The target is RelE, an addiction module toxin from the Bacteroidota/Chlorobiota group, and the sequence used here may be a single domain of it. The binder is an antibody Fv, with heavy (HC) and light (LC) chains each numbered sequentially.

Target sequence: MKVHLIRKETIQAYTLKNARSKSSFRLWLTAIRFADWQAPEDIQDTFGAADLLGNGSNRVVFDIGGNNYRMICKYAFGEKQVHLFVCWIGTHAAYDKLCKHNEQYTVNLY

Starting Fv: VH: EVQLVESGGGLVQPGGSLRLSCAASGFDKNNRRLHWVRQAPGKGLEWVASINPQFGFASYADSVKGRFTISADTSKNTAYLQMNSLRAEDTAVYYCARRDKSITGRHARAFHYWGQGTLVTVSS VL: DIQMTQSPSSLSASVGDRVTITCRASQSIDYYLAWYQQKPGKAPKLLIYSATTLQSGVPSRFSGSRSGTDFTLTISSLQPEDFATYYCQQTRSGDYTFGQGTKVEIK

Predicted structure:
């Protein structure tokens, strides 16, 4: 199934404020455009370091730019498309702080 | 039918380099990762690296980061492991392995296909 | 960094014995666990995936179970071809950590 990203503009705005992230997010966006996923486990076939959070959250955490950035998305597997919602973007350190309060399961900045 | 065949193993001195190949038949061009797993003589299995051949996204074990580079050539259905700055502890049989994407469902991740392995010996 | 602690390191058993091998994950891995069998000079062979699902072609004497972070491979009646080394593997995270292995030897 093809991936419908909601929203590409959120990522673009982040890269304008965080110029070092631009090339890494461009690679991620290219992979999303051509991804073909049938189940959440297929996300990890594309992005080997992706972390499926569990707890019924339907969330995945992507490593962007190696260990520099994290992005939390919520996924919904439909009949014809996977809907992928950007919930949060930040540095690795900001993500670690988020996890100390168990906010990775619920945060919705966008 | 999926088959995996490793090649390129041999004897190399410490600090040397070696390039391993994994030729895949029946290789699906979709988002299927190819993995390298090694086993030192008389020891257990250790995951080394993986790549998504379509996008070139690679992951590495900490023990090989900065020394090993995994790559793929989808036109040849072949993955490569470039091993630089080899150490005695890199001596092992190197396997390539892959998941069967046709086996679907929650938690259905495992290495269904394995090659026969290729021996790398790092010795003076 | 998910560690897999496998026990025992080795065991001796007779044909017909019930054999139990355990793995403990250092954190929750849900059902993301596989079991492999390896004979000398051969590549590993997948026995069980998703912690409890038997791979096609694997005899029904093999079974897997989960209790929290503890996982068990059971061979209900050991056969001569089952003398091998067995490995667990977590498949939740991208580092795919293996247990250290359990060698099953003939008594």

The site spans two helical stretches and their neighboring loops. One side is largely hydrophobic (target L27, W28, A31, F34 and F47), while the other is polar and acidic (target E41, D42, Q44 and D45). All structures and binding effects described here are calculated, and only experiments could confirm them. Each candidate is compared with its parent, the best design up to that point. Residues marked HC or LC belong to the antibody, and unmarked ones to the target.

## Candidate 1

HC H107R/LC R92Y is predicted to bind worse than the starting Fv. In that parent, HC H107 hydrogen-bonds to E41 through its own backbone. LC R92 forms a salt bridge with D51 and hydrogen bonds with Q44 and the L52 backbone. Tyrosine cannot keep a salt bridge, which may matter, but the candidate has no reliable modelled pose to inspect.

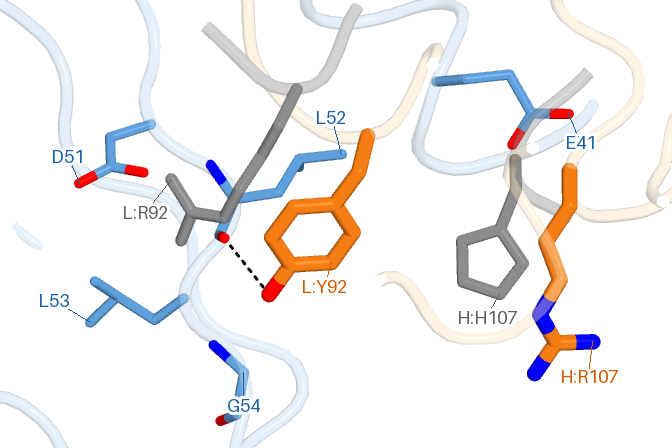
LC R92Y and HC H107R near target E41, D51 and L52, with old side chains in gray, new ones in orange and target residues in blue. Only one of the repeated predictions is pictured each time, with dashes for its possible hydrogen bonds; only those that persist from model to model count as bonds in the text.

## Candidate 2

HC F57L/R99N with LC G94D is predicted to be very harmful. The parent's HC F57 rests against A31, T46 and F47, HC R99 pairs with D42 and D45, and LC G94 grazes G48. No dependable pose emerges. Removing a positive charge and adding a negative one plausibly suits this acidic site poorly, and leucine offers less surface than phenylalanine.

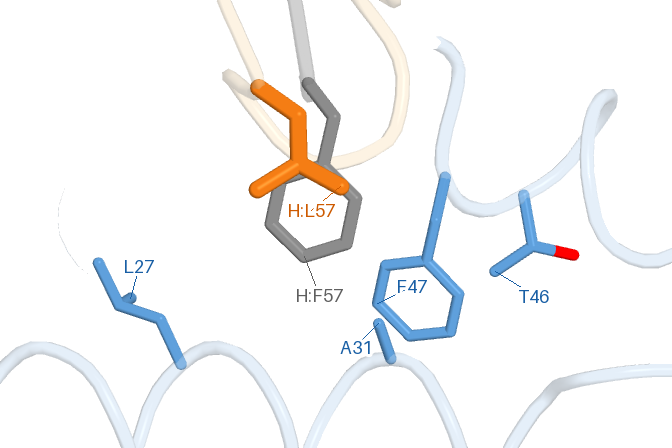
HC F57L beside target L27, A31, T46 and F47.

## Candidate 3

With HC F57Y/LC R92Y, predicted binding is much weaker. Tyrosine keeps the ring of HC F57 and adds a hydroxyl, while LC R92 again loses the charge that pairs with D51. The pose is too uncertain to show which change matters.

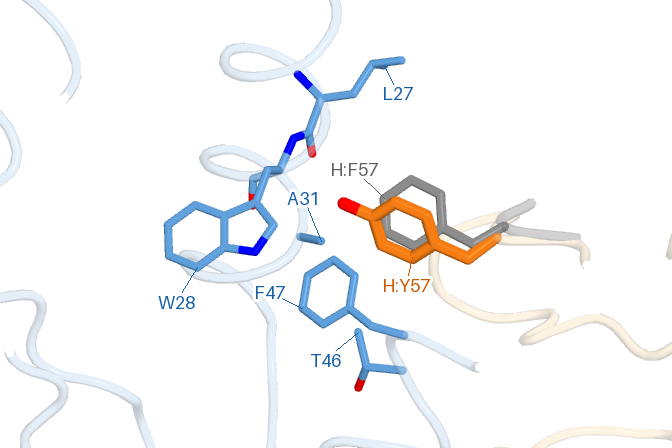
HC F57Y, laid onto the parent's pose, near target W28, A31, T46 and F47.

## Candidate 4

HC F57Y/H107R with LC D95P is predicted to stabilize the complex greatly and becomes the parent. The pose shifts: the ring at HC 57 trades A31 and T46 for L27, stays against F47, and now hydrogen-bonds to the W28 backbone. Tyrosine suits a hydrophobic patch with an accessible backbone group at its edge.

HC F55 gains contact with T30, and HC S59 with G48. HC N52 moves its hydrogen bond from the backbone of D45 to that of T46, while HC R33 lets go of T46 and G48. Neither HC R107 nor LC P95 touches the target consistently, so no single mutation can take the credit. Both HC mutations fared badly alongside LC R92Y, which casts suspicion on that LC change.

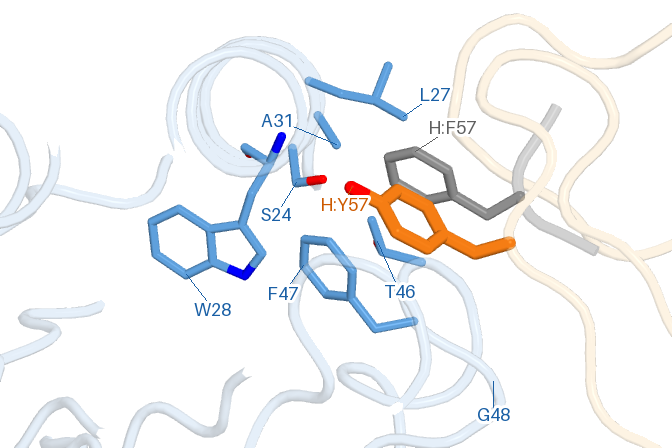
HC F57Y among target L27, W28, A31 and F47.

## Candidate 5

HC R109Y/LC Y96Q is predicted to bind far worse than its parent, candidate 4. HC R109 bridges to D42 and D45 and hydrogen-bonds to the E41 backbone. Tyrosine lies against E41 and Q44 and hydrogen-bonds to D45, but a neutral ring probably cannot replace charge pairing. LC 96 makes only glancing contact either way. The pose shifts, costing the contacts with T30 and G48 that candidate 4 gained, although HC R99 picks up D42.

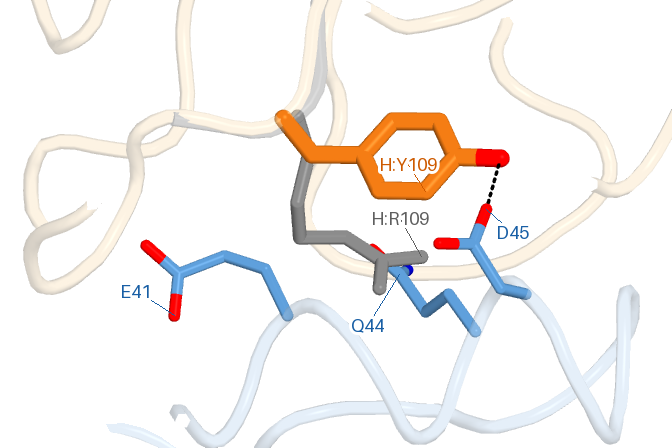
HC R109Y near target E41, Q44 and D45, with the parent laid onto the new pose.

## Candidate 6

HC F55L/Y57W with LC G94D is predicted to destabilize the complex severely. The antibody docks differently: HC 55 leaves T30, A31 and F34 for P40, and HC 57 leaves L27, W28 and F47 for A39 and P40. LC 94 loses its backbone hydrogen bond to Q44. The hydrophobic patch may need particular shapes, since both HC replacements are hydrophobic too.

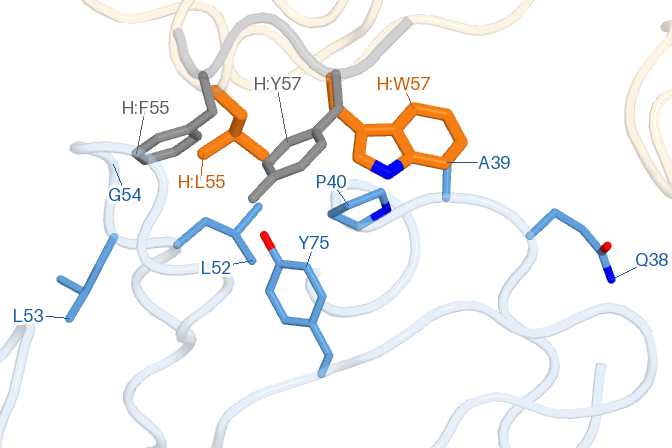
HC Y57W and F55L near target A39 and P40, with the parent laid onto the new pose.

## Candidate 7

HC R99I/R106F/R109L makes predicted binding much weaker and yields no trustworthy pose. In the parent, HC R106 leans on A39, while HC R99 and R109 form salt bridges in the acidic patch. Hydrophobic replacements would leave those carboxylates without partners, a likely cost.

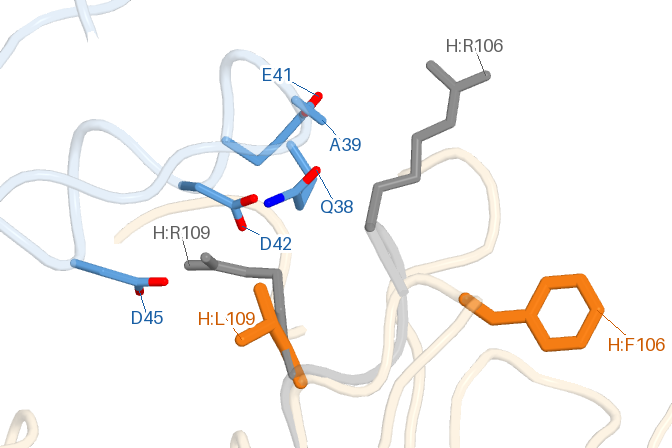
HC R109L and R106F, laid onto the parent's pose, near target A39, E41, D42 and D45.

## Candidate 8

HC Q54I/F55D/Y57F is predicted to be strongly harmful. HC Q54 only brushes F34, but aspartate at HC 55 puts a charge where a ring covered T30, A31 and F34. Phenylalanine at HC 57 lacks the hydroxyl to bond with W28. Either loss could contribute, though the pose is unresolved.

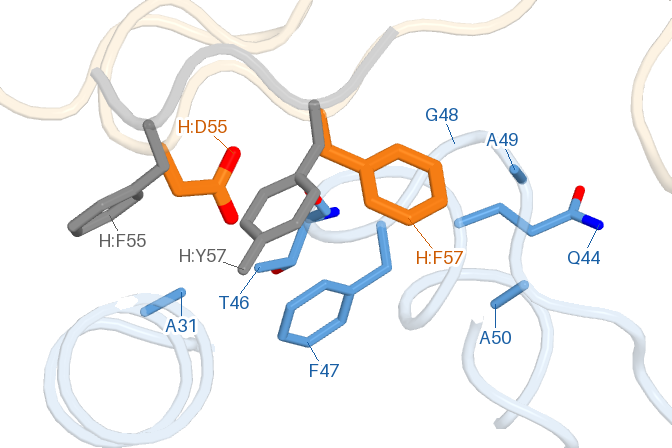
HC Y57F and F55D, laid onto the parent's pose, near target A31, T46 and F47.

## Candidate 9

HC Y57S/S59V with LC S93N is predicted to bind much worse. In a different pose, HC S57 meets D45 instead of L27, W28 and F47. HC 59 leaves G48 and skims E41 and Q44, and LC 93 loses its hydrogen bond to Q44. Serine keeps a hydroxyl, but presumably cannot stand in for the ring that carried it.

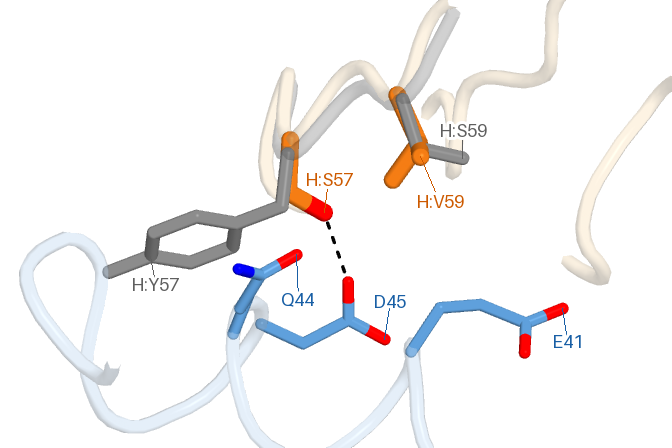
HC Y57S and S59V near target E41, Q44 and D45, with the parent laid onto the new pose.

## Candidate 10

For HC R33W/LC G94D, predicted binding is far weaker, and the placement is uncertain. HC R33 lies against D45 and hydrogen-bonds to its backbone, a role a bulky indole may fill poorly. Aspartate at LC 94 adds charge and restricts a backbone that bonds to Q44.

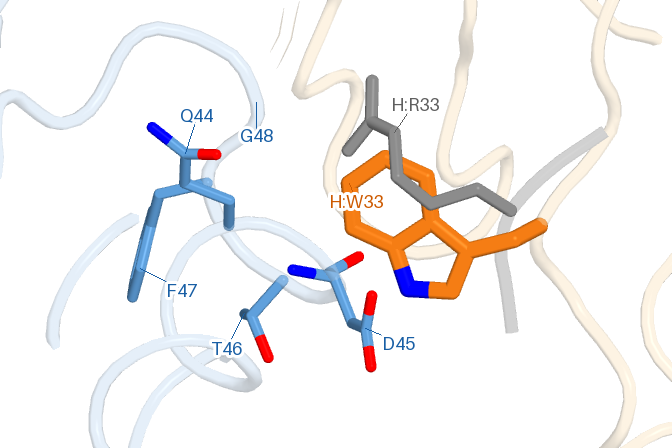
HC R33W, laid onto the parent's pose, near target Q44, D45 and T46.

## Candidate 11

HC R33K/F55W is predicted to destabilize the complex greatly, although both mutations look conservative. Lysine keeps the charge near D45 but lacks arginine's branched hydrogen-bonding tip, and tryptophan may crowd T30, A31 and F34. Without a credible pose, these remain guesses.

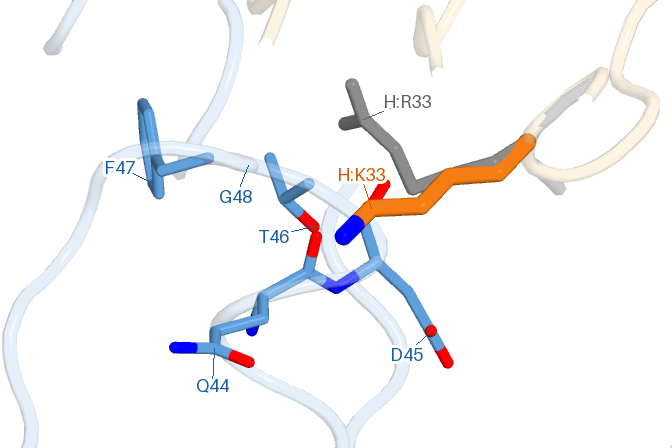
HC R33K, laid onto the parent's pose, near target D45, T46 and G48.

## Candidate 12

HC Y57K/S59A/R109K is predicted to be very harmful, with no settled pose. Lysine at HC 57 brings a charge to L27 and F47, and alanine trims the serine beside G48. Lysine at HC 109 stays positive but may not span E41, D42 and D45 as arginine does.

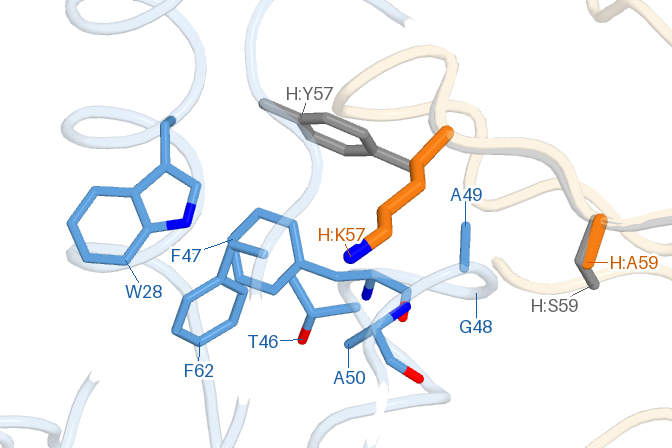
HC Y57K and S59A, laid onto the parent's pose, near target W28, F47 and G48.

## Candidate 13

HC F55Y/R106P is predicted to bind far worse. The new hydroxyl may find no partner around T30, A31 and F34, while proline removes the arginine touching A39 and could reshape CDR-H3. The pose is too doubtful to separate these effects.

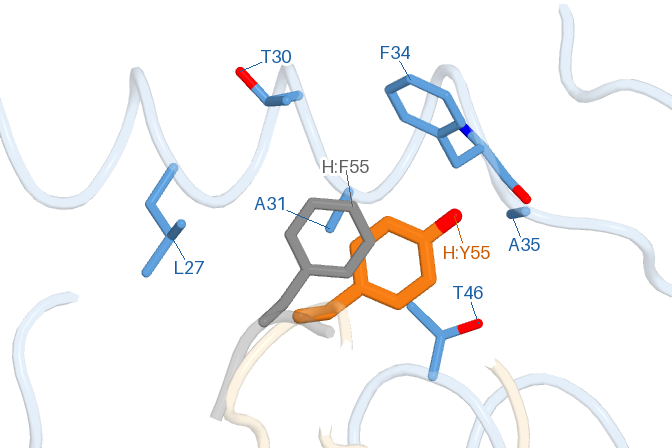
HC F55Y, laid onto the parent's pose, near target T30, A31 and F34.

## Candidate 14

With HC R32K/N52I/R99F, predicted binding is much weaker and no clear pose forms. HC R32 only grazes D45, so the likelier costs lie elsewhere. Isoleucine cannot make the side-chain hydrogen bond that HC N52 offers the T46 backbone, and phenylalanine ends the HC R99 salt bridge with D45.

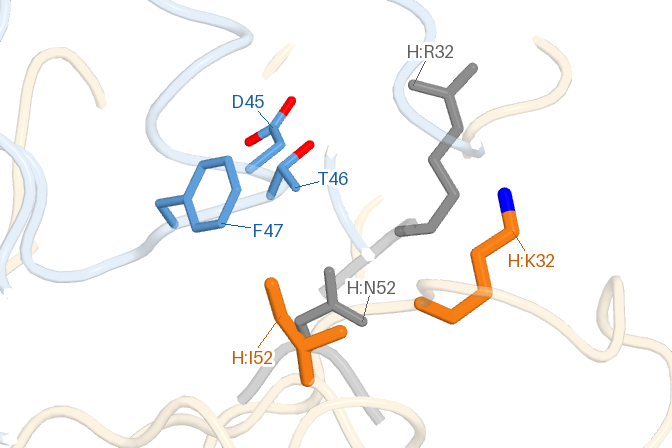
HC N52I and R32K near target D45, T46 and F47.

## Candidate 15

HC N30S/Q54M is predicted to be helpful and becomes the parent. Where HC Q54 only brushed F34, methionine settles against it, as suits a flexible nonpolar side chain beside an aromatic ring. HC N52 returns from the T46 backbone to that of D45, and LC S93 loses its bond to Q44. HC 30 has no lasting target contact before or after, so methionine is the likelier contributor, though it is not tested alone.

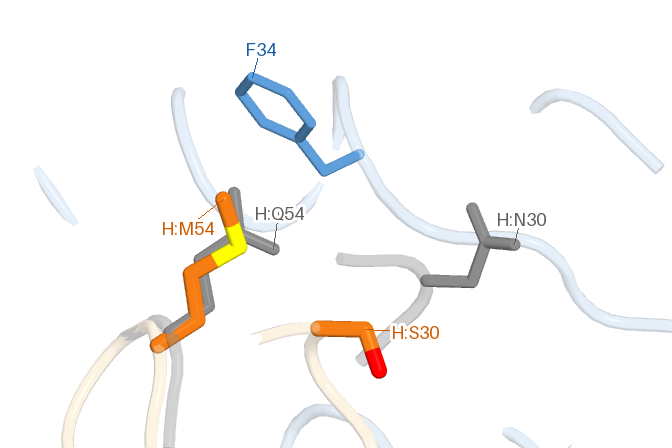
HC Q54M and N30S with target F34.

## Candidate 16

HC R99Q/D100E with LC R92Y is predicted to bind far worse than its parent, candidate 15. The antibody adopts another pose, in which HC 99 loses its salt bridge with D45 and LC 92 swaps a salt bridge with E41 for contact with P40. HC 100 makes no steady contact in either design. The lost charges are the probable cause.

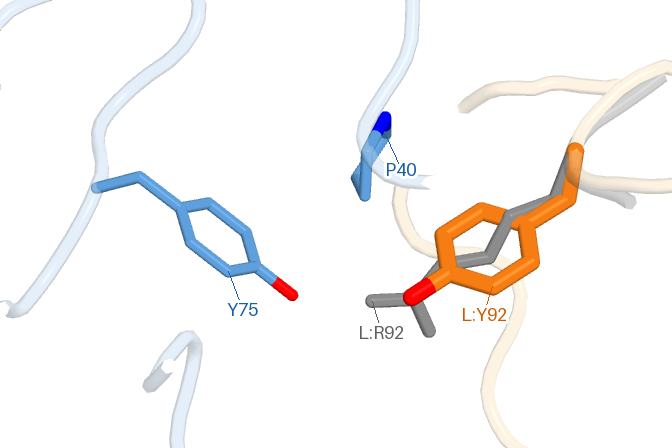
LC R92Y near target P40 and Y75, with the parent laid onto the new pose.

## Candidate 17

HC R99Q/LC R92Y is predicted to destabilize the complex severely. The pose again changes, with HC Q99 just reaching Q38 and LC Y92 lying against P40. The bridges to D45 and E41 are gone. This pair therefore suffices for a large predicted loss without HC D100E.

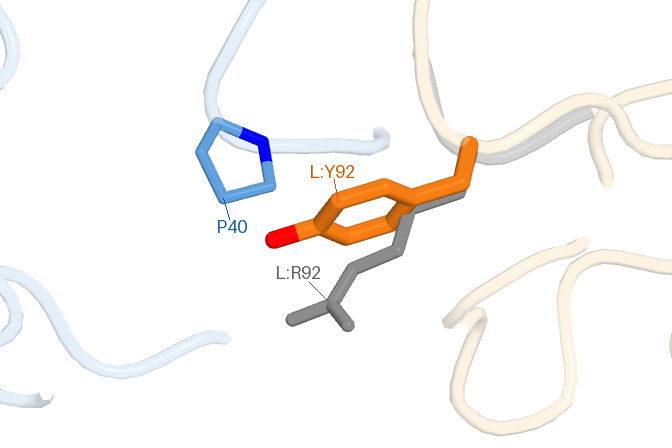
LC R92Y beside target P40, with the parent laid onto the new pose.

## The resulting design

Candidate 15 is the best overall, carrying HC N30S/Q54M/F57Y/H107R and LC D95P. It is predicted to bind far better than the starting Fv, and its interface is modelled with confidence.

Final Fv: VH: EVQLVESGGGLVQPGGSLRLSCAASGFDKSNRRLHWVRQAPGKGLEWVASINPMFGYASYADSVKGRFTISADTSKNTAYLQMNSLRAEDTAVYYCARRDKSITGRRARAFHYWGQGTLVTVSS VL: DIQMTQSPSSLSASVGDRVTITCRASQSIDYYLAWYQQKPGKAPKLLIYSATTLQSGVPSRFSGSRSGTDFTLTISSLQPEDFATYYCQQTRSGPYTFGQGTKVEIK

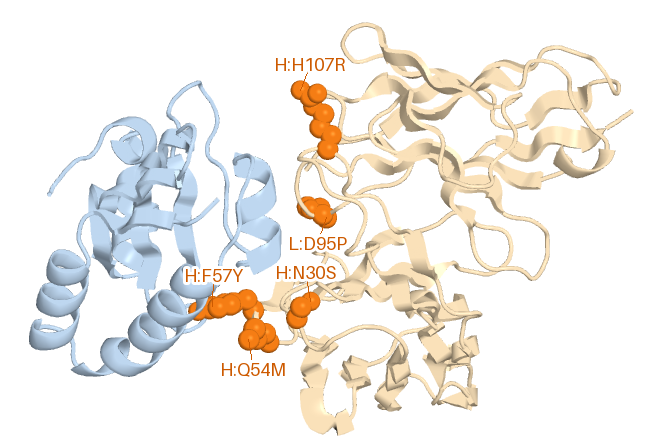
The final complex, with the target in pale blue, the binder in pale orange and side chains that differ from the start as orange spheres.

On the hydrophobic side, the predictions favor a closely fitted CDR-H2: methionine at HC 54 against F34, phenylalanine at HC 55 over T30, A31 and F34, and tyrosine at HC 57 against L27 and F47, bonding to the W28 backbone. On the acidic side they favor arginine, with HC R99 at D45, HC R109 at D42 and D45, and LC R92 at E41. Hydrogen bonds complete the fit, from HC R33 and N52 to the D45 backbone, LC Y32 to E41, and LC G94 and Y96 to Q44.

The predictions argue against replacing those arginines, placing aspartate at LC 94, or changing the size or polarity of the rings now at HC 55 and 57. Because every mutation comes with others, these preferences are firmer as a pattern than at any single position.